# Antibody mutations against a viral KTSC domain protein

The binder, an antibody Fv, covers a surface of strands, loops and a short helix on its target, a viral KTSC domain-containing protein.

Target: MNKQEILNEFRKKQYFAFSFQKADGSVRYALGTNDNEYISKYWNPSKEGGYEEPEDVVRYFDVDANAWRSFRVDRFISMEPY

Starting design: VH: QVQLQQSGADLVRPGASVKLSCTASGFDLTGANMHWVKQRPEQGLEWIGRIIVLINLVKYAPKFQDKATLTADTSSNTAYLQLSSLTSEDTAVYYCGRNGQQSSWGQGTTLTVSS VL: DIVMTQSQKLMSTSVGDRVSITCKASQIVDDELAWYQQKPGQSPKPLIYLASNRHTGVPDRFTGSGSGTDFTLTINNVQSDDLADYFCLQNYDTPLTFGAGTKLELK

Predicted structure:
């Protein structure tokens, strides 16, 4: 899947599960959210400096980390049920 | 004032089950990611699991997968840890808490499993 | 599982000193490292989240630093109230794992 297709899948639900391969070769089964009310409890946009996301990377708010995480587009495996 | 009030100390027999409680005040449990941790003097702190309360989604550490059950009751603002088939290895202090920027932890519940 | 190693089990210090407590992860955990303080008979008290951010109410003499695998909690101008056990916790991968702790005591 390309980056836009992944982002479209993430936007379908407020909470979304997926898998990707980490840099060390292992698989992460992640739970992300688009819920701004949830995110605002753990992250303040006014504290974020000039952050530029590479074209081949997707950023998501990880509910287990309560923080932003990212992964490479070419390491995406699949959307997961939860 | 944010608080997590845990149930009182308990003394139970091997083979039984116990349900420990953790009641939140000062915030709504519905929007919380609640964690449970076991502490023994020689073994240190061990993560049991967490529950994403809003969607009722639980993840367990592998060693607790068949021991622990995490639930929550949003109407009473209370999270629960149920431990089954108790043995002396389950004798510990158990904490509930939140991670990250909103971190807050309960006072702990001492569980003693004894013949 | 990610192993968190605190190589110093016990550290002796004096009031007014600067101490550094280290924590090493067995693999990269980015900045997903927290520090906790625990006194006897009490629950863990959060000090630092995301490697370097102080929790509300934590004095600025507590400083967290590091990323990747090597992390440090530095306590400047140690006070008698700082005598406790200190634990690191990684939140990068499940199961979440703690260091074994470092006890800070007076000389």
């Amino acid at each position: 899947m390309n980056k836009q297709e992944i982002l479209n899948e993430f936007r379908k639900k407020q909470y979304f599960a997926f898998s990707f391969q980490k840099a060390d070769g292992s698989v992460r089964y992640a739970l992300g959210t688009n819920d701004n009310e949830y995110i605002s409890k753990y992250w303040n946009p006014s504290k974020e400096g000039g952050y530029e996301e590479p074209e081949d990377v997707v950023r998501y708010f990880d509910v287990d980390a309560n923080a932003w995480r990212s992964f490479r587009v070419d390491r995406f495996i699949s959307m997961e049920p939860y | 004032q944010v608080q997590l009030q845990q149930s009182g100390a308990d003394l139970v027999r091997p083979g039984a089950s116990v349900k420990l409680s953790c009641t939140a005040s000062g915030f709504d449990l519905t929007g919380a990611n609640m964690h449970w941790v076991k502490q023994r003097p020689e073994q240190g702190l061990e993560w049991i699991g967490r529950i994403i309360v809003l969607i009722n989604l639980v993840k367990y550490a592998p060693k607790f997968q068949d021991k622990a059950t995490l639930t929550a009751d949003t109407s009473s603002n209370t999270a629960y840890l149920q431990l089954s088939s108790l043995t002396s290895e389950d004798t510990a202090v158990y904490y509930c808490g939140r991670n990250g920027q909103q971190s807050s932890w309960g006072q702990g519940t001492t569980l003693t499993v004894s013949s | 599982d990610i192993v968190m190693t605190q190589s110093q089990k016990l550290m002796s210090t004096s009031v007014g000193d600067r101490v550094s407590i280290t924590c090493k992860a067995s693999q990269i955990v980015d900045d997903e490292l927290a520090w906790y303080q625990q006194k006897p008979g009490q629950s863990p008290k959060p000090l630092i989240y995301l490697a370097s951010n102080r929790h509300t109410g934590v004095p600025d003499r507590f400083t967290g630093s590091g990323s990747g695998t090597d992390f440090t909690l530095t306590i400047n101008n140690v006070q008698s109230d700082d005598l406790a056990d200190y634990f690191c916790l990684q939140n990068y991968d499940t199961p979440l794992t703690f260091g074994a702790g470092t006890k800070l005591e007076l000389k």

This surface holds a basic patch (Lys22, Arg28, Arg69), a loop around Asp64, hydrophobic side chains (Tyr15, Leu31, Val63, Tyr82) and the helix (Tyr38, Lys41, Tyr42). All structures and changes in binding here are predicted, not measured.

Binder residues are marked HC (heavy chain) or LC (light chain), and unmarked residues are the target's. Numbering is sequential along each chain. Each trial is compared with the working design, the best so far, which changes only where stated.

## LC CDR3 and the basic patch

Problem 1. LC Asp93 forms salt bridges with Lys22 and Arg28. Is the LC D93S variant predicted to bind worse?

Solution. Yes, far worse. No reliable pose emerges, probably because neutral serine cannot pair with these positive charges.

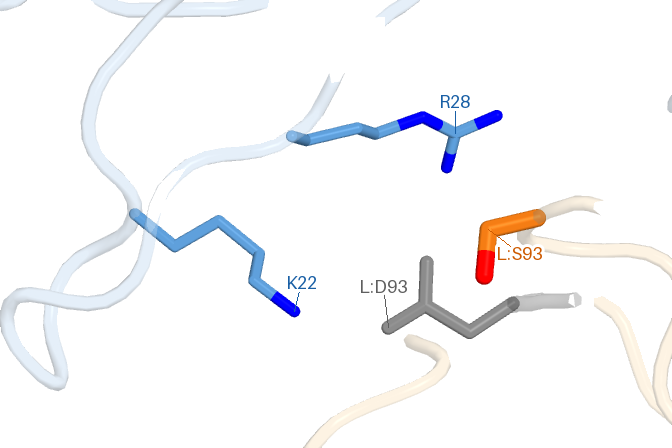
LC D93S near Lys22 and Arg28, with the old side chain gray, the new one orange and target residues blue. Each close-up shows one of several predicted models, with close polar atoms joined by dashes; the text follows the consensus of the predictions, so the two can differ.

Problem 2. LC Pro95 has no steady target contact. Does LC P95A leave predicted binding unchanged?

Solution. Yes, essentially. Alanine makes no steady contact either, and gains and losses elsewhere appear to cancel.

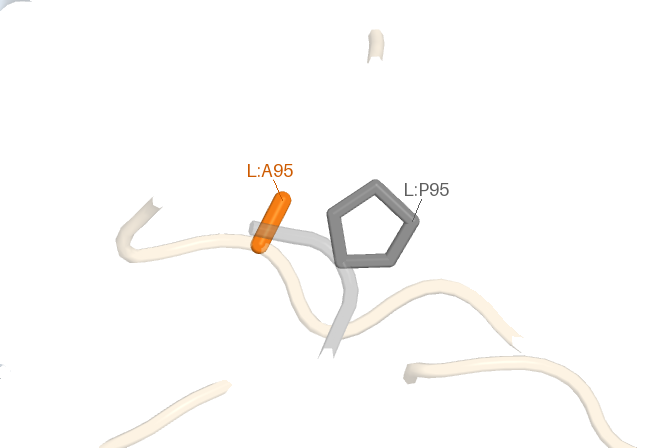
LC P95A, with no target residue close enough to draw.

Problem 3. LC Tyr92 rests against Lys22 and Arg28, and its backbone hydrogen-bonds to Arg28 and Arg69. Can LC Y92F be expected to benefit binding?

Solution. No, it is strongly detrimental, and the complex cannot be modelled with confidence. Only a hydroxyl is removed, so the contacts do not explain this; a wholly nonpolar ring may suit the charged patch poorly.

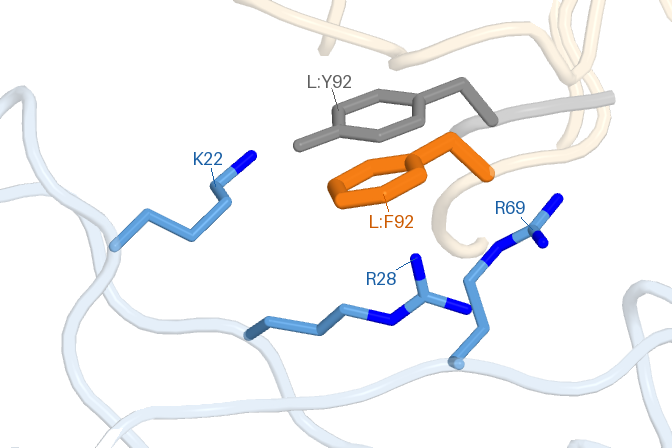
LC Y92F beside Lys22, Arg28 and Arg69.

## HC CDR1 and CDR2

Problem 4. HC Leu57, in CDR2, lies against Leu31 and Tyr82. Is HC L57F predicted to weaken binding?

Solution. Yes, greatly, leaving no dependable pose. Phenylalanine is also hydrophobic, but its rigid ring may not fit leucine's space.

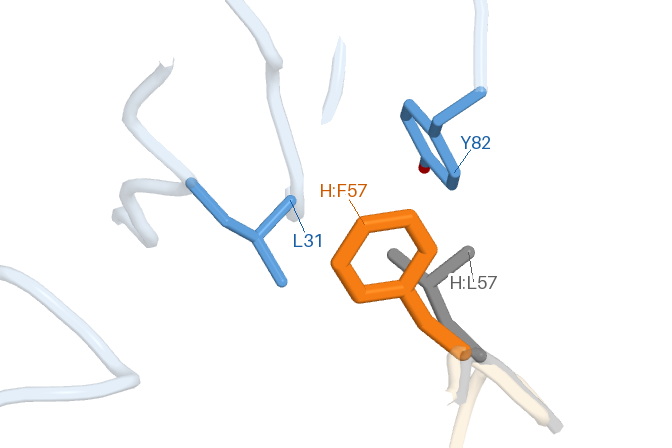
HC L57F, laid onto the earlier design's pose, with Leu31 and Tyr82.

Problem 5. HC Ile52 contacts Val63, HC Leu57 contacts Leu31 and Tyr82, and framework LC Tyr49 has no steady partner. Does HC I52D + HC L57F + LC Y49W leave predicted binding unchanged?

Solution. No, it falls sharply, and the pose is uncertain. HC L57F does this alone, so the other mutations cannot be judged, although aspartate seems a poor partner for valine.

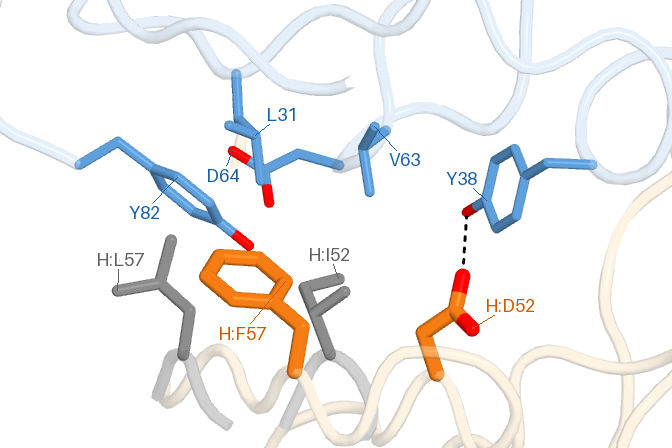
HC L57F and HC I52D with Leu31, Tyr38, Val63, Asp64 and Tyr82.

Problem 6. HC Gly31, in CDR1, only grazes Tyr38 and Lys41. Can HC G31L be regarded as beneficial in the model?

Solution. No, it is detrimental, and no trustworthy pose results. Leucine may crowd the helix or restrict a backbone that needs glycine's freedom.

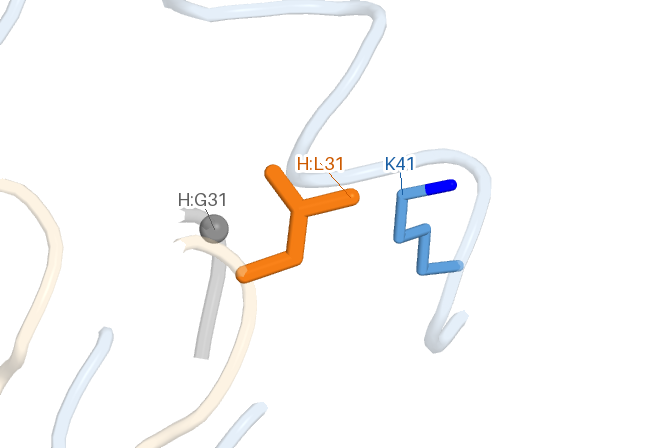
HC G31L near Lys41.

## The charged part of the interface

Problem 7. LC Tyr92 leans on Lys22 and Arg28, with backbone hydrogen bonds to Arg28 and Arg69. Is the LC Y92S variant expected to bind worse?

Solution. No, better, and it becomes the working design. Serine retains the backbone bond to Arg28 but loses the ring's packing, while LC Asn91 loses its bond to the Asp64 backbone. The contacts do not explain the gain, though a small residue may fit more easily here.

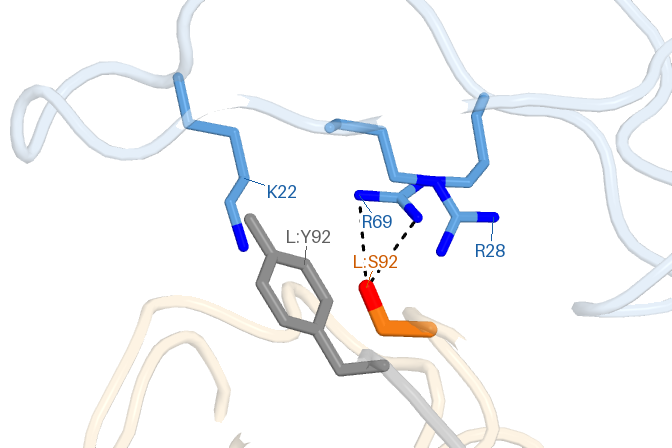
LC Y92S with Lys22, Arg28 and Arg69.

Problem 8. LC Asp93 pairs with Lys22 and Arg28 and also packs against the latter. Does LC D93V leave predicted binding unchanged?

Solution. No, it drops steeply, with no reliable pose. Polar serine and nonpolar valine both fare badly, suggesting that the negative charge is what matters.

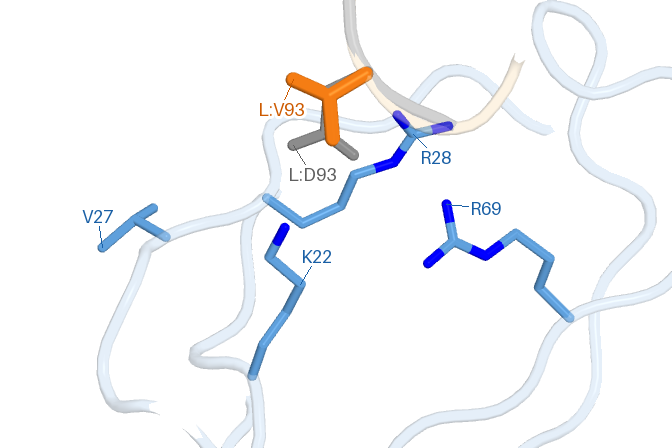
LC D93V, laid onto the earlier design's pose, with Lys22, Val27, Arg28 and Arg69.

Problem 9. HC Arg50, in CDR2, forms a salt bridge with Asp64. Can HC R50Y be expected to help engage the target?

Solution. No, it is very harmful, and the binder cannot be placed with confidence. Uncharged tyrosine presumably leaves Asp64 without its countercharge.

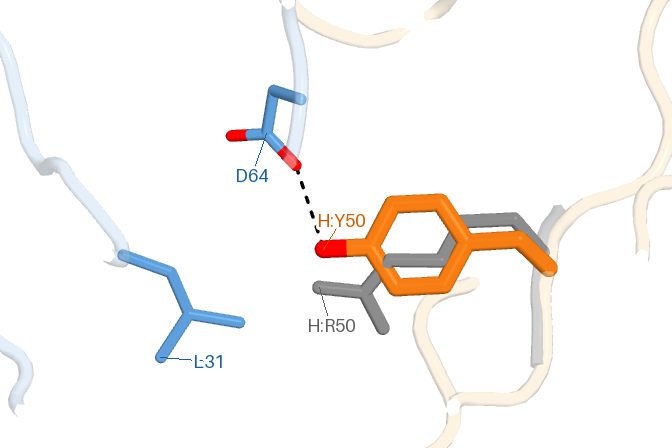
HC R50Y near Leu31 and Asp64.

Problem 10. LC Ser92 hydrogen-bonds to Arg28 through its backbone. Is the LC S92K variant predicted to bind worse?

Solution. Yes, much worse, without a credible pose. A long, positive side chain is probably repelled by the basic patch.

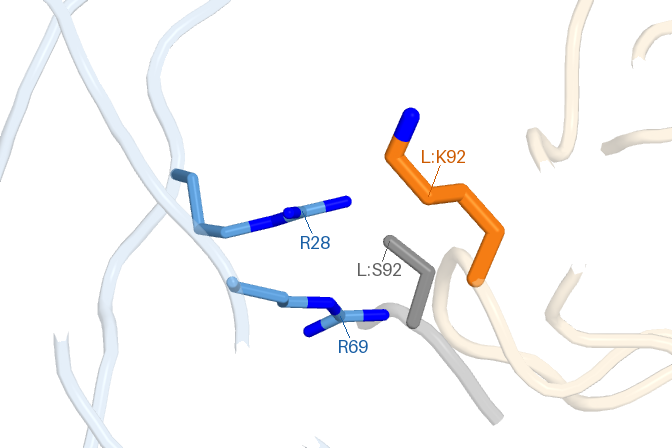
LC S92K beside Arg28 and Arg69.

## The helix and the Asp64 loop

Problem 11. HC Ala32, in CDR1, makes only slight contact with Tyr42. Does HC A32P leave predicted binding unchanged?

Solution. Yes, about the same. Proline packs against Tyr42 and HC Asn99 gains a hydrogen bond to the Asp64 backbone, but added contacts do not guarantee an improvement.

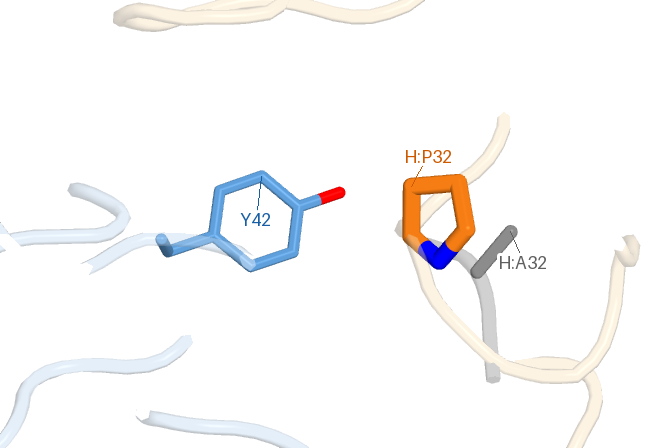
HC A32P next to Tyr42.

Problem 12. HC Asn99, in CDR3, just brushes Asn66. Can HC N99H be regarded as beneficial for predicted binding?

Solution. Yes, and it joins the working design. Histidine hydrogen-bonds to the Asp64 backbone and packs against Ala65 and Asn66, while its own backbone bonds to Asn66. Its polar ring seems to fill space along this loop, outweighing the hydrogen bonds that LC CDR1 loses to Lys22 and Asp24.

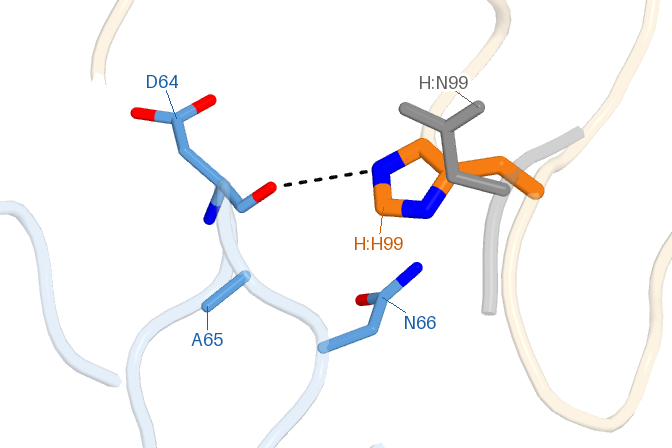
HC N99H with Asp64, Ala65 and Asn66.

Problem 13. HC Gln102, in CDR3, hydrogen-bonds to the Lys41 backbone and lies against Lys41 and Tyr42. Is HC Q102N expected to weaken binding?

Solution. Yes. Asparagine keeps the Lys41 contacts but loses Tyr42, plausibly because it is one carbon shorter. Elsewhere, HC Lys59 gains a salt bridge with Asp64 and LC Ser92 loses a hydrogen bond to Arg69.

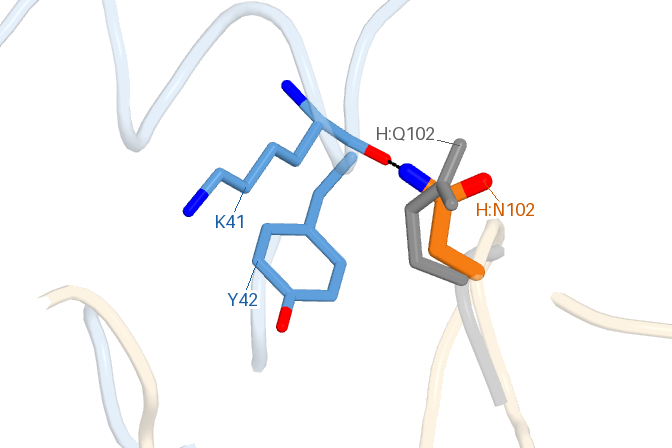
HC Q102N with Lys41 and Tyr42.

Problem 14. HC Gly100 skims Tyr42, LC Glu32 touches Ala65 and pairs with Arg69, and LC Ser92 hydrogen-bonds to Arg28 and Arg69. Does HC G100R + LC E32D + LC S92Y leave predicted binding unchanged?

Solution. No, it falls a long way, and no convincing pose is found. Added bulk or a shortened acid could be responsible, but this trial cannot separate them.

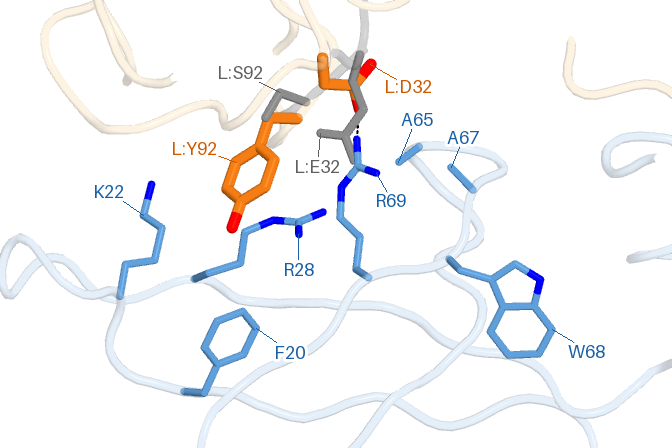
LC S92Y and LC E32D with Phe20, Lys22, Arg28, Ala65, Ala67, Trp68 and Arg69.

Problem 15. HC Gly100, in CDR3, scarcely reaches Tyr42. Can HC G100R alone be expected to benefit binding?

Solution. No, it is strongly detrimental. Arginine packs against Ala65 and hydrogen-bonds to its backbone, but the pose shifts. Despite new hydrogen bonds elsewhere, HC Asn33 loses Tyr38, and HC Ile52 loses Tyr15 and Leu31. The large side chain probably displaces the binder, which could also account for trial 14.

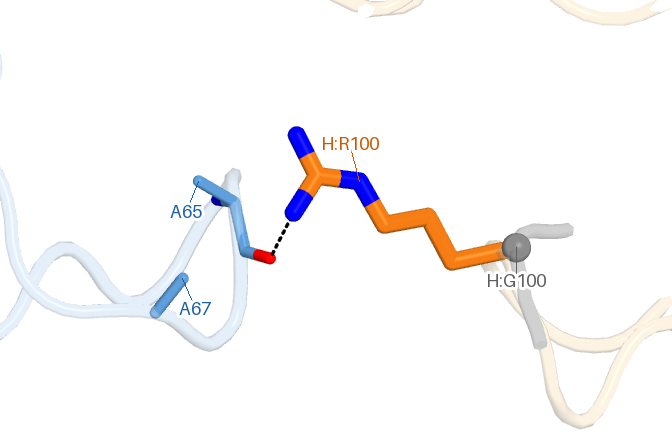
HC G100R near Ala65 and Ala67, with the old binder laid onto the new pose.

## Across both chains

Problem 16. HC Leu54 lightly touches Gln14, Tyr15 and Asp35; LC Leu50 rests on Ala67; LC Ser92 hydrogen-bonds to Arg28 and Arg69. Is the HC L54V + LC L50E + LC S92P variant predicted to bind worse?

Solution. No, better, and all three mutations enter the working design. In a shifted pose, HC Val54 packs against Tyr15 and Tyr38, LC Glu50 forms a salt bridge with Arg69, and LC Pro92 nestles against Arg28, Asp64 and Ala65. Closer packing and charge pairing may both help, but no single mutation can take the credit. HC Asn33 and HC Ile52 lose the same contacts as in trial 15, so those losses alone do not decide the outcome.

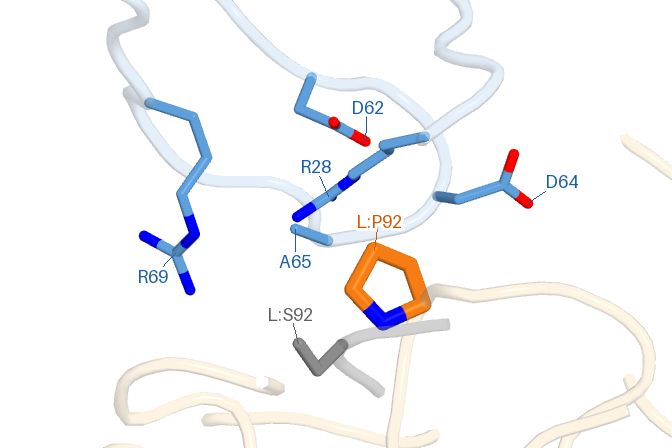
LC S92P with Arg28, Asp62, Asp64, Ala65 and Arg69.

Problem 17. The HC Gly31 backbone now hydrogen-bonds to Tyr42, HC Ile55 contacts Tyr15, and LC Asp93 pairs with Lys22. Does HC G31A + HC I55E + LC D93S leave predicted binding unchanged?

Solution. No, it drops greatly. HC Ala31 touches Lys41 in place of the Tyr42 bond, HC Glu55 still meets Tyr15, and LC Ser93 only grazes Arg28. Trial 1 makes the lost salt bridge a likely cause, though the other mutations may contribute.

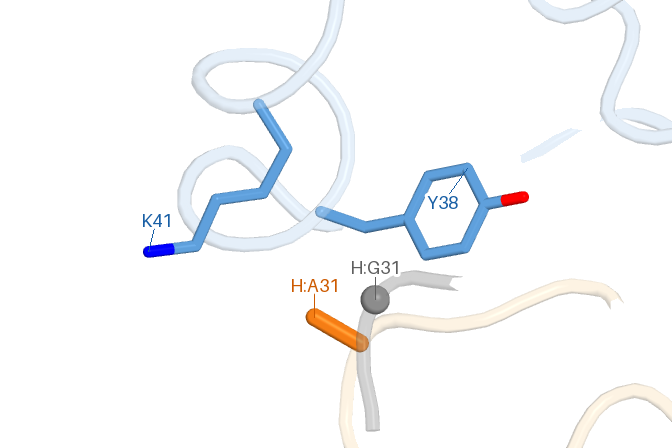
HC G31A near Tyr38 and Lys41.

Problem 18. LC Pro92 sits against Arg28, Asp64 and Ala65. Can LC P92Y be regarded as beneficial in the model?

Solution. No, it is detrimental. Tyrosine packs against Lys22 and Arg28 and makes a backbone bond to Arg28, but gives up Asp64 and Ala65. LC Glu32 also loses its salt bridge with Arg28. As in trial 7, a compact residue seems to fit better.

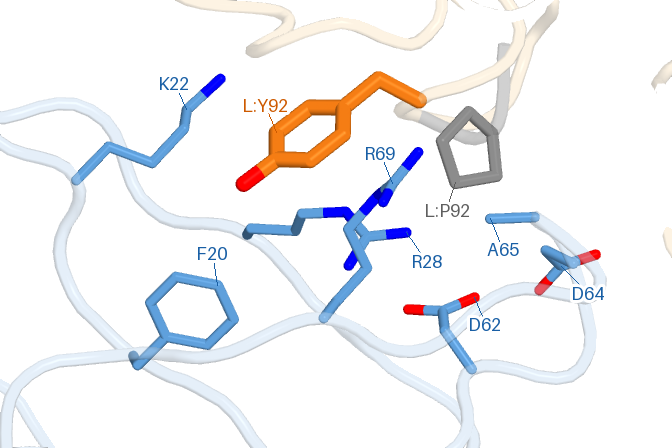
LC P92Y with Phe20, Lys22, Arg28, Asp62, Asp64, Ala65 and Arg69.

## What the target wants

The best design comes from trial 16 and carries HC L54V + HC N99H + LC L50E + LC S92P. It has a confidently modelled interface and is predicted to bind far better than the start.

Final design: VH: QVQLQQSGADLVRPGASVKLSCTASGFDLTGANMHWVKQRPEQGLEWIGRIIVVINLVKYAPKFQDKATLTADTSSNTAYLQLSSLTSEDTAVYYCGRHGQQSSWGQGTTLTVSS VL: DIVMTQSQKLMSTSVGDRVSITCKASQIVDDELAWYQQKPGQSPKPLIYEASNRHTGVPDRFTGSGSGTDFTLTINNVQSDDLADYFCLQNPDTPLTFGAGTKLELK

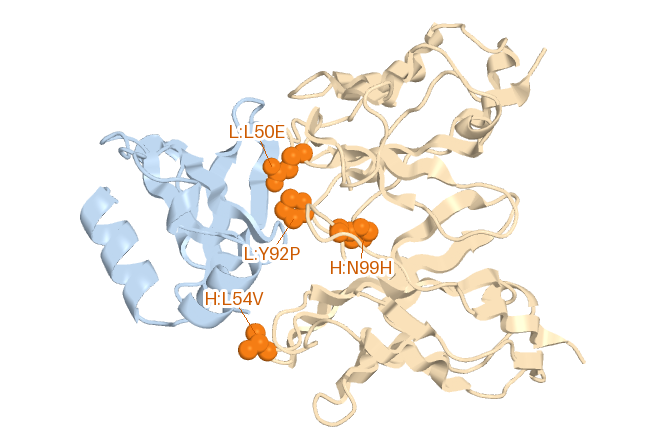
The final complex, with the target pale blue, the binder pale orange and side chains that differ from the start as orange spheres.

The predictions favor acids facing the basic patch: LC Asp93 for Lys22, LC Glu32 for Arg28 and Arg69, and LC Asp31 and LC Glu50 for Arg69. Of these, only LC Asp93 is tested alone. LC position 92 does best with compact serine or proline.

Asp64 appears to need the positive charge of HC Arg50. Histidine is favored over asparagine at HC position 99, although it is not among the final pose's main contacts. Aliphatic side chains at HC positions 52, 54, 55 and 57 cover the hydrophobic surface, and HC Gln102 has the length to reach both Lys41 and Tyr42.

The predictions argue against removing the charge of LC Asp93 or HC Arg50, placing lysine or an aromatic ring at LC position 92, putting phenylalanine at HC position 57, shortening HC Gln102, and replacing HC Gly31 or HC Gly100 with bulky residues.